A surface of helices and proline-containing loops poses a mixed chemical problem: a binder must cover nonpolar patches, accommodate both acidic and basic side chains, and replace the water it strips from exposed backbone. The target here was a YgjP-like metallopeptidase domain-containing protein from Eubacteriales, possibly represented by a single domain, and the binder was a 114-residue nanobody. All structures and binding outcomes were computed, and none was tested experimentally.

Target sequence: MEGVHITRSRRKSIELSIDDNLQIAVKAPLWVTDRAIDHFIAQKADWISRQKAAKAAYLQAHPPLTEAEVEALRRRAKAELPPRVAYYSQILGVTPTGIKITSAKKRFGSCNGKNSICFSLYLMQYPQAAIDYVVVHELCHIRHHDHSPAFYRLVESVLPDYKERERLLRR

Starting nanobody: QVQLVESGGGLVQAEGSLRLSCLVSGDFFSSAIMGWYRQAPGKQREFVARIIGNTVINYADSVRGRFTISKDNSKKTLYLQMGSLQPEDTAVYYCRLDRAQSYWGQGTQVTVSS

In silico complex, binder last:
């Protein structure tokens, strides 16, 4: 089944979609056989062809970030975030064990149990006020490994306007 | 909140030049991906140019070599210098700022006569 990605789950129906690589994505119930999926795809051949053409036209008109553009964001993150971390670490009296830059799209930062901090390169698309909030947020996790009132009191002690800064990160 | 206001459009003869401006309100300009899109009558809105920081620039093939995107952080203004204009460049040109969501200006009309 070239060009088809099948995901089975506790669902009641088969869903077809076309992904950003113009491949067929199938979400199917656990009980549905590969042969039944092949039949369903064959029945939808005209629809699939039209959806692939529409998706291709959309991607040409609205190109995603190129590898060069992503790497530019990574370089900015690697150059600009460590000084901000150092600045706020002194204010907070904490020391992270390391800084890493990732390409995560689901979150802008994280702090693990060993106080190593990760930042998404996509954070660099946001205003400095929002970037600084994420930096402070993750540094505060060195003191508080939860989102308790004590955690937010610490964030607020450094950034009294943290709620406004957080809103800059949302749609 | 972010507001984008385009200006500089108008009527120009083929082979002429125009400079579009996009004034950005708010504190987001220097860190955002910014760009220009255009929409000709009866067509989908299409990518023209994009800039990240002052150094990473991407152009649509149809405008490469004729258009130059730039920005002035002190004036919070994005520019599109358009040269060697052709009737096919006739469109409404939109400024765009990208982050968690996309912000669009209202557009400025560019009309290129033959």
């Amino acid at each position: 089944m070239e060009g088809v990605h099948i995901t089975r789950s506790r669902r009641k129906s088969i869903e077809l979609s076309i992904d950003d690589n113009l491949q067929i994505a199938v979400k199917a119930p656990l009980w549905v056989t590969d042969r039944a999926i092949d039949h369903f795809i064959a029945q939808k051949a005209d629809w699939i062809s039209r959806q692939k053409a529409a998706k291709a036209a959309y991607l040409q008109a609205h190109p995603p970030l190129t590898e060069a553009e992503v790497e530019a964001l990574r370089r900015r993150a690697k150059a600009e975030l460590p000084p901000r971390v150092a600045y706020y670490s002194q204010i907070l009296g904490v020391t992270p064990t390391g800084i890493k830059i990732t390409s995560a799209k689901k979150r802008f930062g994280s702090c693990n149990g060993k106080n190593s901090i990760c930042f998404s390169l996509y954070l660099m698309q946001y205003p400095q006020a929002a970037i600084d909030y994420v930096v402070v947020h993750e540094l505060c996790h060195i003191r508080h490994h939860d989102h308790s009132p004590a955690f937010y009191r610490l964030v607020e002690s450094v950034l009294p306007d943290y709620k406004e800064r957080e809103r800059l990160l949302r749609r | 909140q972010v507001q984008l206001v385009e200006s500089g459009g108008g009527l120009v003869q083929a082979e002429g030049s125009l400079r579009l401006s996009c004034l950005v309100s708010g504190d987001f300009f220097s860190s955002a991906i910014m760009g220009w899109y255009r929409q000709a009558p009866g067509k989908q809105r299409e990518f023209v140019a994009r800039i990240i920081g002052n150094t990473v620039i991407n152009y649509a093939d149809s405008v490469r070599g004729r258009f130059t995107i730039s920005k002035d952080n002190s004036k919070k203004t994005l520019y599109l210098q358009m040269g060697s204009l052709q009737p096919e460049d006739t469109a409404v040109y939109y400024c765009r700022l990208d982050r968690a969501q996309s912000y669009w200006g209202q557009g400025t009309q560019v009309t290129v006569s033959s």

Residues were numbered sequentially along each chain, without an antibody numbering scheme. Each variant was built on and compared with the reference, the best design up to that point. The first reference was the starting nanobody, which had no reliably predicted binding position.

Variant 1 combined D27→Q in CDR1 with R50→W and G53→W in CDR2, and scored below the reference. It traded two charges and a glycine for an amide and two large rings, but still found no clear binding position, so contacts could not explain the decline.

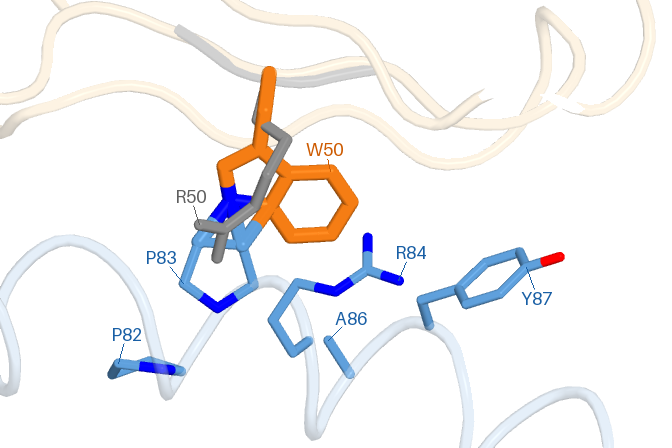
R50→W, with the old binder overlaid on the new pose near target P82, P83, R84 and Y87; in close-ups, old side chains are gray, new ones orange and target residues blue. Here and below, any dashes link polar atoms that lie close in one sampled model; the text counts only contacts that most of the models share.

Variant 2, carrying F28→L, R50→Y and R99→Y, was less likely to bind, by the model. Tyrosines in place of the CDR2 and CDR3 arginines offered more aromatic surface, yet the placement remained uncertain.

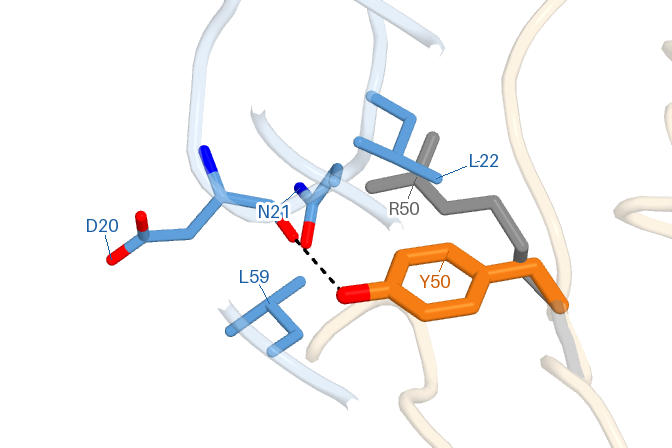
R50→Y, with the old binder overlaid on the new pose near target D20, N21, L22 and L59.

In variant 3, F28→E, S30→N and G53→V were predicted to destabilize the complex. Making CDR1 more polar while adding a branched side chain to CDR2 produced no dependable interface to interpret.

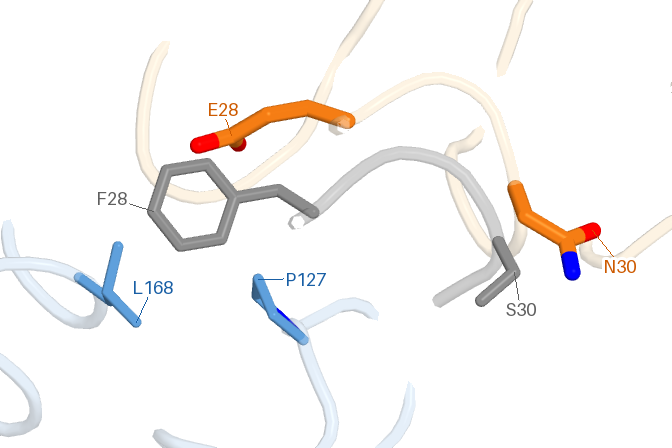
F28→E and S30→N, shown with target P127 and L168.

Variant 4 introduced I33→S, R50→F and R99→I and scored below the reference. It shortened a CDR1 side chain and made both arginine positions nonpolar, again without settling on the target. The starting design was retained.

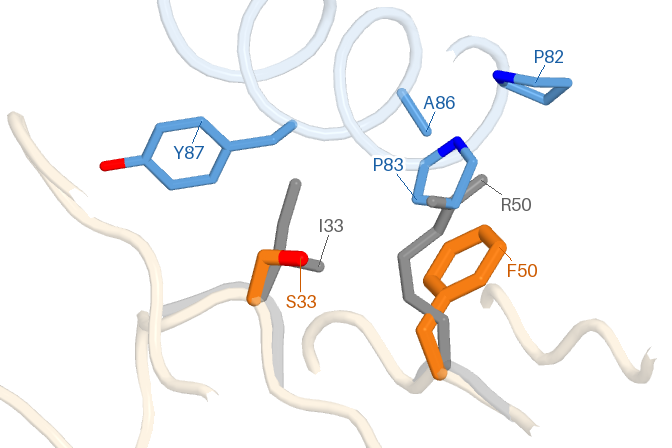
R50→F and I33→S, with the old binder overlaid on the new pose near target P82, P83, A86 and Y87.

With the single CDR2 substitution T55→D, variant 5 was far more likely to bind, by the model, and became the reference. A defined pose emerged, although D55 itself made no persistent contact with the target. The aspartate may have influenced the loop's shape or the local charge balance, but the contacts did not establish a cause.

In this pose, binder R50 formed a salt bridge with target E69, hydrogen-bonded to the backbone of P63 and P64, and lay against L65. Binder I52 rested on the helical face formed by target E69, A72 and L73, while binder I33 and R99 leaned on target Q125.

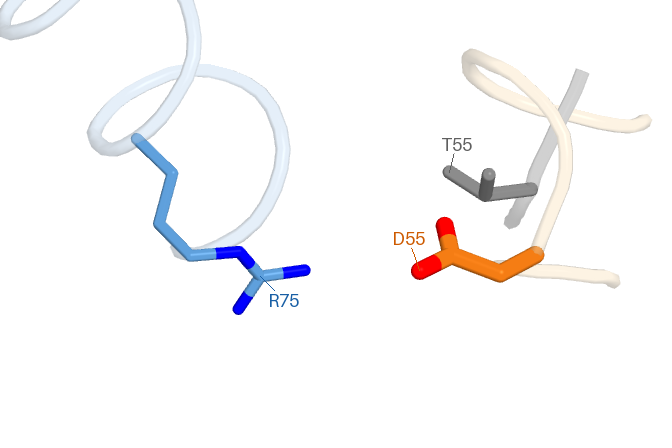
T55→D, shown with target R75.

Variant 6 carried R99→W alone, which was predicted to destabilize the complex greatly. The arginine had packed against target Q125 while sitting close to the like-charged R171. Tryptophan removed that potential repulsion, but the defined pose disappeared, suggesting that the rigid ring was poorly accommodated in the loop as it then stood.

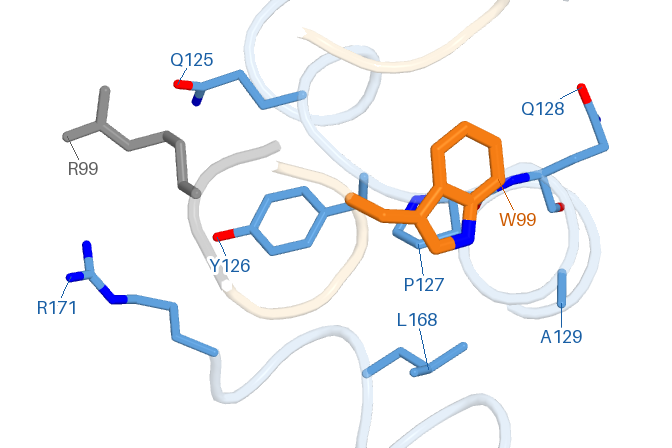
R99→W, overlaid on the earlier design's pose near target Q125, Y126, P127 and R171.

Variant 7 combined R50→V, I52→K and R99→W, and scored far below the reference, with no reliable pose. Valine could not reproduce the polar bonds of R50, and lysine brought a charge to the patch around target A72 and L73. Both were plausible liabilities, but R99→W alone had already been enough to lose the pose.

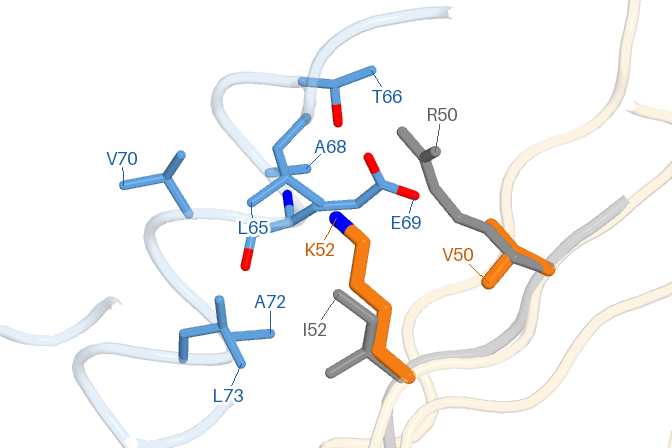
R50→V and I52→K, overlaid on the earlier design's pose near target L65, E69, A72 and L73.

Variant 8, with I33→A, R96→K and R99→G, was much less likely to bind, by the model. Binder R96 had made no lasting contact, whereas I33 and R99 had both rested on target Q125. Truncating them together may have left that side of the interface unsupported, and the nanobody could no longer be placed reliably.

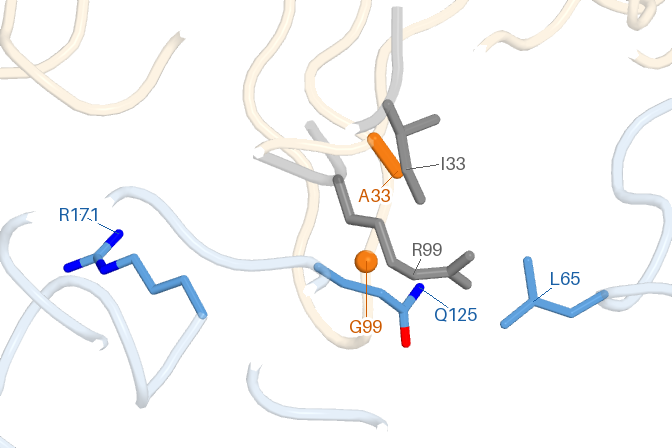
R99→G and I33→A, shown with target L65, Q125 and R171.

In variant 9, I52→L, R99→W and A100→G were predicted to stabilize the complex, and all were carried forward. W99 now lay against target P127, a pairing of aromatic and proline rings common in proteins. Where A100 had only grazed target R171, G100 formed a backbone-to-backbone hydrogen bond with Q125. L52 kept the contact with target L73 but not those with E69 and A72.

Elsewhere, the backbone of binder S31 gained a hydrogen bond to target R76, while binder I33, V56 and N58 lost their packing on Q125, A72 and E69, respectively. The contrast with variant 6 showed that the effect of W99 depended on its context. The flexibility of the adjacent glycine may have let the ring settle, although a contribution from L52 could not be excluded.

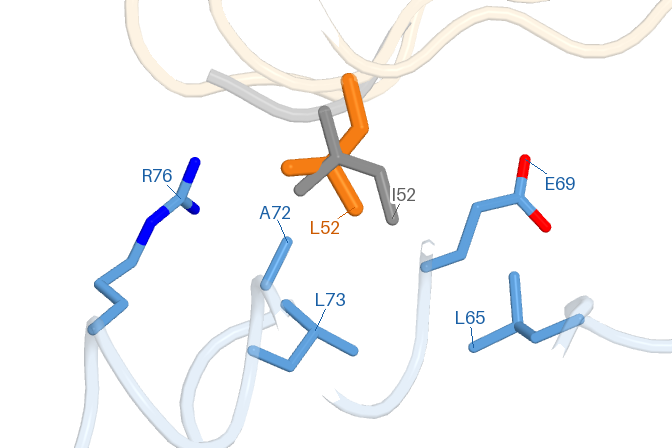
I52→L, shown with target L65, E69, A72, L73 and R76.

Variant 10 added I33→L, I57→L and N58→H, scored above the reference and replaced it. N58 had only brushed target P63, T66 and E69, whereas the broader histidine ring packed on T66. L33 remained marginal, and position 57 had no stable contact before or after. Binder Y37 gained a hydrogen bond to the backbone of target A61, binder R96 gained one to H62, and L52 came to rest on E69 as well. The improvement thus appeared to reflect closer seating along this stretch of the target, with no one substitution shown to be responsible.

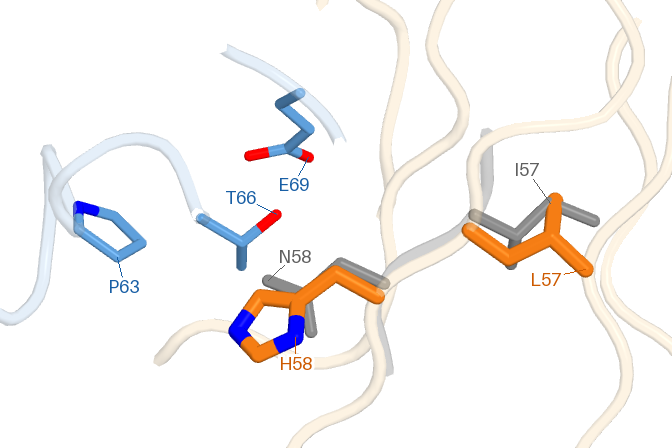
N58→H and I57→L, shown with target P63, T66 and E69.

Variant 11, carrying S31→A, A32→V and Q101→R, scored about level with the reference and was not kept. A31 preserved the hydrogen bond to target R76, as expected for a bond made by the backbone, and V32, like the alanine before it, made no regular contact. Position 101 went from skimming target R170 and R171 to skimming R167 and R170. The bond from binder R96 to target H62 was lost without an evident net cost.

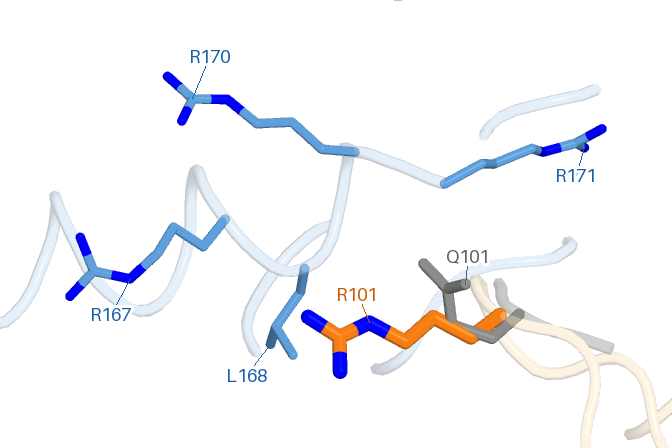
Q101→R, shown with target R167, L168, R170 and R171.

The substitutions N54→D, H58→R and Q101→I made variant 12 less likely to bind, by the model, despite new local contacts. R58 kept the packing on target T66, extended it to P63 and hydrogen-bonded to the P64 backbone. I101 packed on target R171, and position 54 stayed uninvolved. However, binder Y37 lost both its hydrogen bond and its packing with target A61, and R96 lost its bond to H62. The new contacts may have shifted the nanobody at the expense of more useful ones.

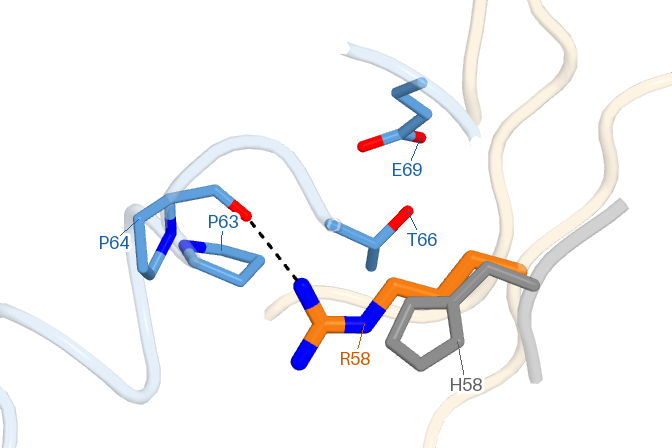
H58→R, shown with target P63, P64, T66 and E69.

Variant 13 contained only G100→N, which was predicted to destabilize the complex. The asparagine packed on target Y126 and hydrogen-bonded to the R170 backbone, but glycine's backbone bond to Q125 was gone. Neighboring W99 also left Q125, gaining a backbone hydrogen bond to target Y126 and packing on L168. Holding CDR3 against Q125 therefore appeared to be worth more than these replacements.

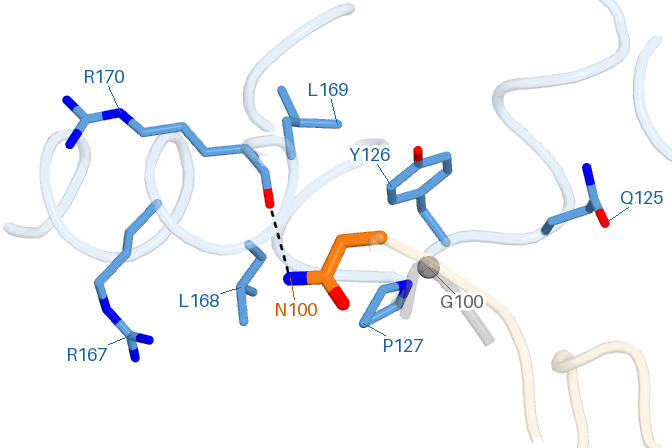
G100→N, shown with target Q125, Y126, P127, L168 and R170.

Variant 14 carried Q101→R alone and was about as likely to bind as the reference, by the model, so Q101 was retained. The glutamine had made only glancing contact with target R170 and R171, and the arginine did the same with R170. This peripheral side chain could probably turn toward solvent, limiting repulsion from the target's arginines.

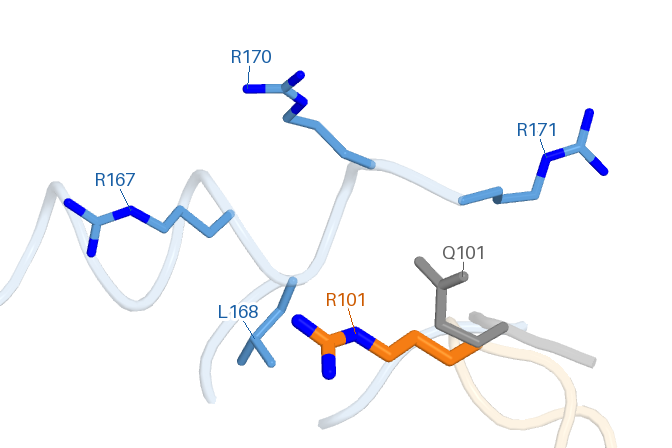
Q101→R, shown with target R167, L168, R170 and R171.

Variant 15 combined S31→T, L33→F and R50→E, scored far below the reference and lost the defined pose. Glutamate at position 50 would face target E69 with a like charge and could not donate hydrogen bonds to the P63 and P64 backbone, making it the likeliest cause. Phenylalanine might also have crowded the space that L33 loosely occupied beside target L65, E69 and Q125. Threonine could in principle have kept the backbone bond to R76.

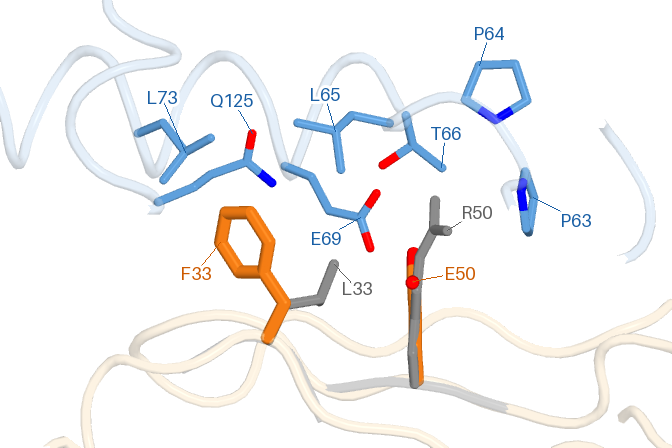
L33→F and R50→E, overlaid on the earlier design's pose near target P63, P64, L65, E69 and Q125.

In variant 16, R50→K, L52→S and R96→L were predicted to destabilize the complex severely, leaving no credible pose. Lysine kept the positive charge but lacked the broad guanidinium group with which R50 had bridged target E69 and the backbone. Serine offered little to replace the packing of L52 on target E69 and L73, and leucine could not supply the hydrogen bonds from R96 to target A61 and H62. The separate costs remained unresolved.

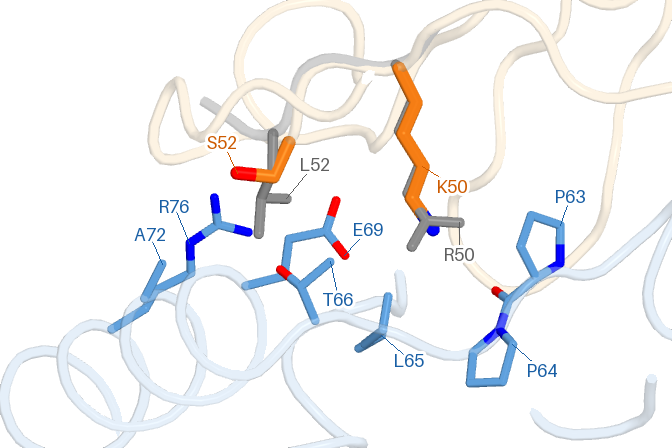
R50→K and L52→S, overlaid on the earlier design's pose near target P63, P64, E69 and A72.

The best design overall was variant 10, which carried I33→L, I52→L, T55→D, I57→L, N58→H, R99→W and A100→G. It was far more likely to bind than the starting nanobody, by the model, although its interface was predicted with only moderate confidence.

Final nanobody: QVQLVESGGGLVQAEGSLRLSCLVSGDFFSSALMGWYRQAPGKQREFVARILGNDVLHYADSVRGRFTISKDNSKKTLYLQMGSLQPEDTAVYYCRLDWGQSYWGQGTQVTVSS

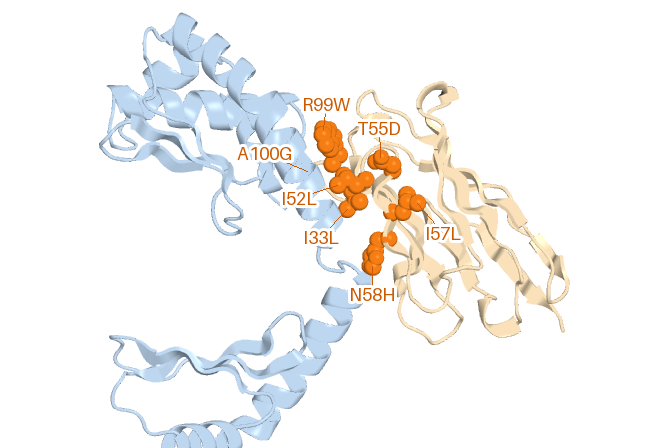
The whole final complex, with the target pale blue, the binder pale orange and side chains that differ from the start as orange spheres.

The predictions favored a binder that engaged two parts of this target. Along target A61 to L73, they favored hydrogen-bond donors for the exposed backbone and a positive partner for E69, supplied by binder R50 with support from Y37 and R96. Around these, framework F47 covered target P63, H58 lay on T66, and the aliphatic L52 and V56 covered the helix at A68, E69 and L73. At target Q125 to P127, they favored an aromatic W99 together with a glycine at position 100 that allowed backbone pairing with Q125. Aspartate was strongly preferred to threonine at binder position 55 despite making no steady contact, while positions 31, 32 and 101 tolerated some change.

The predictions argued against replacing R50 or putting a polar residue at position 52, although both were tested only in combinations. They also disfavored introducing W99 without its accompanying substitutions, and adding new contacts at the expense of those with target A61 and Q125.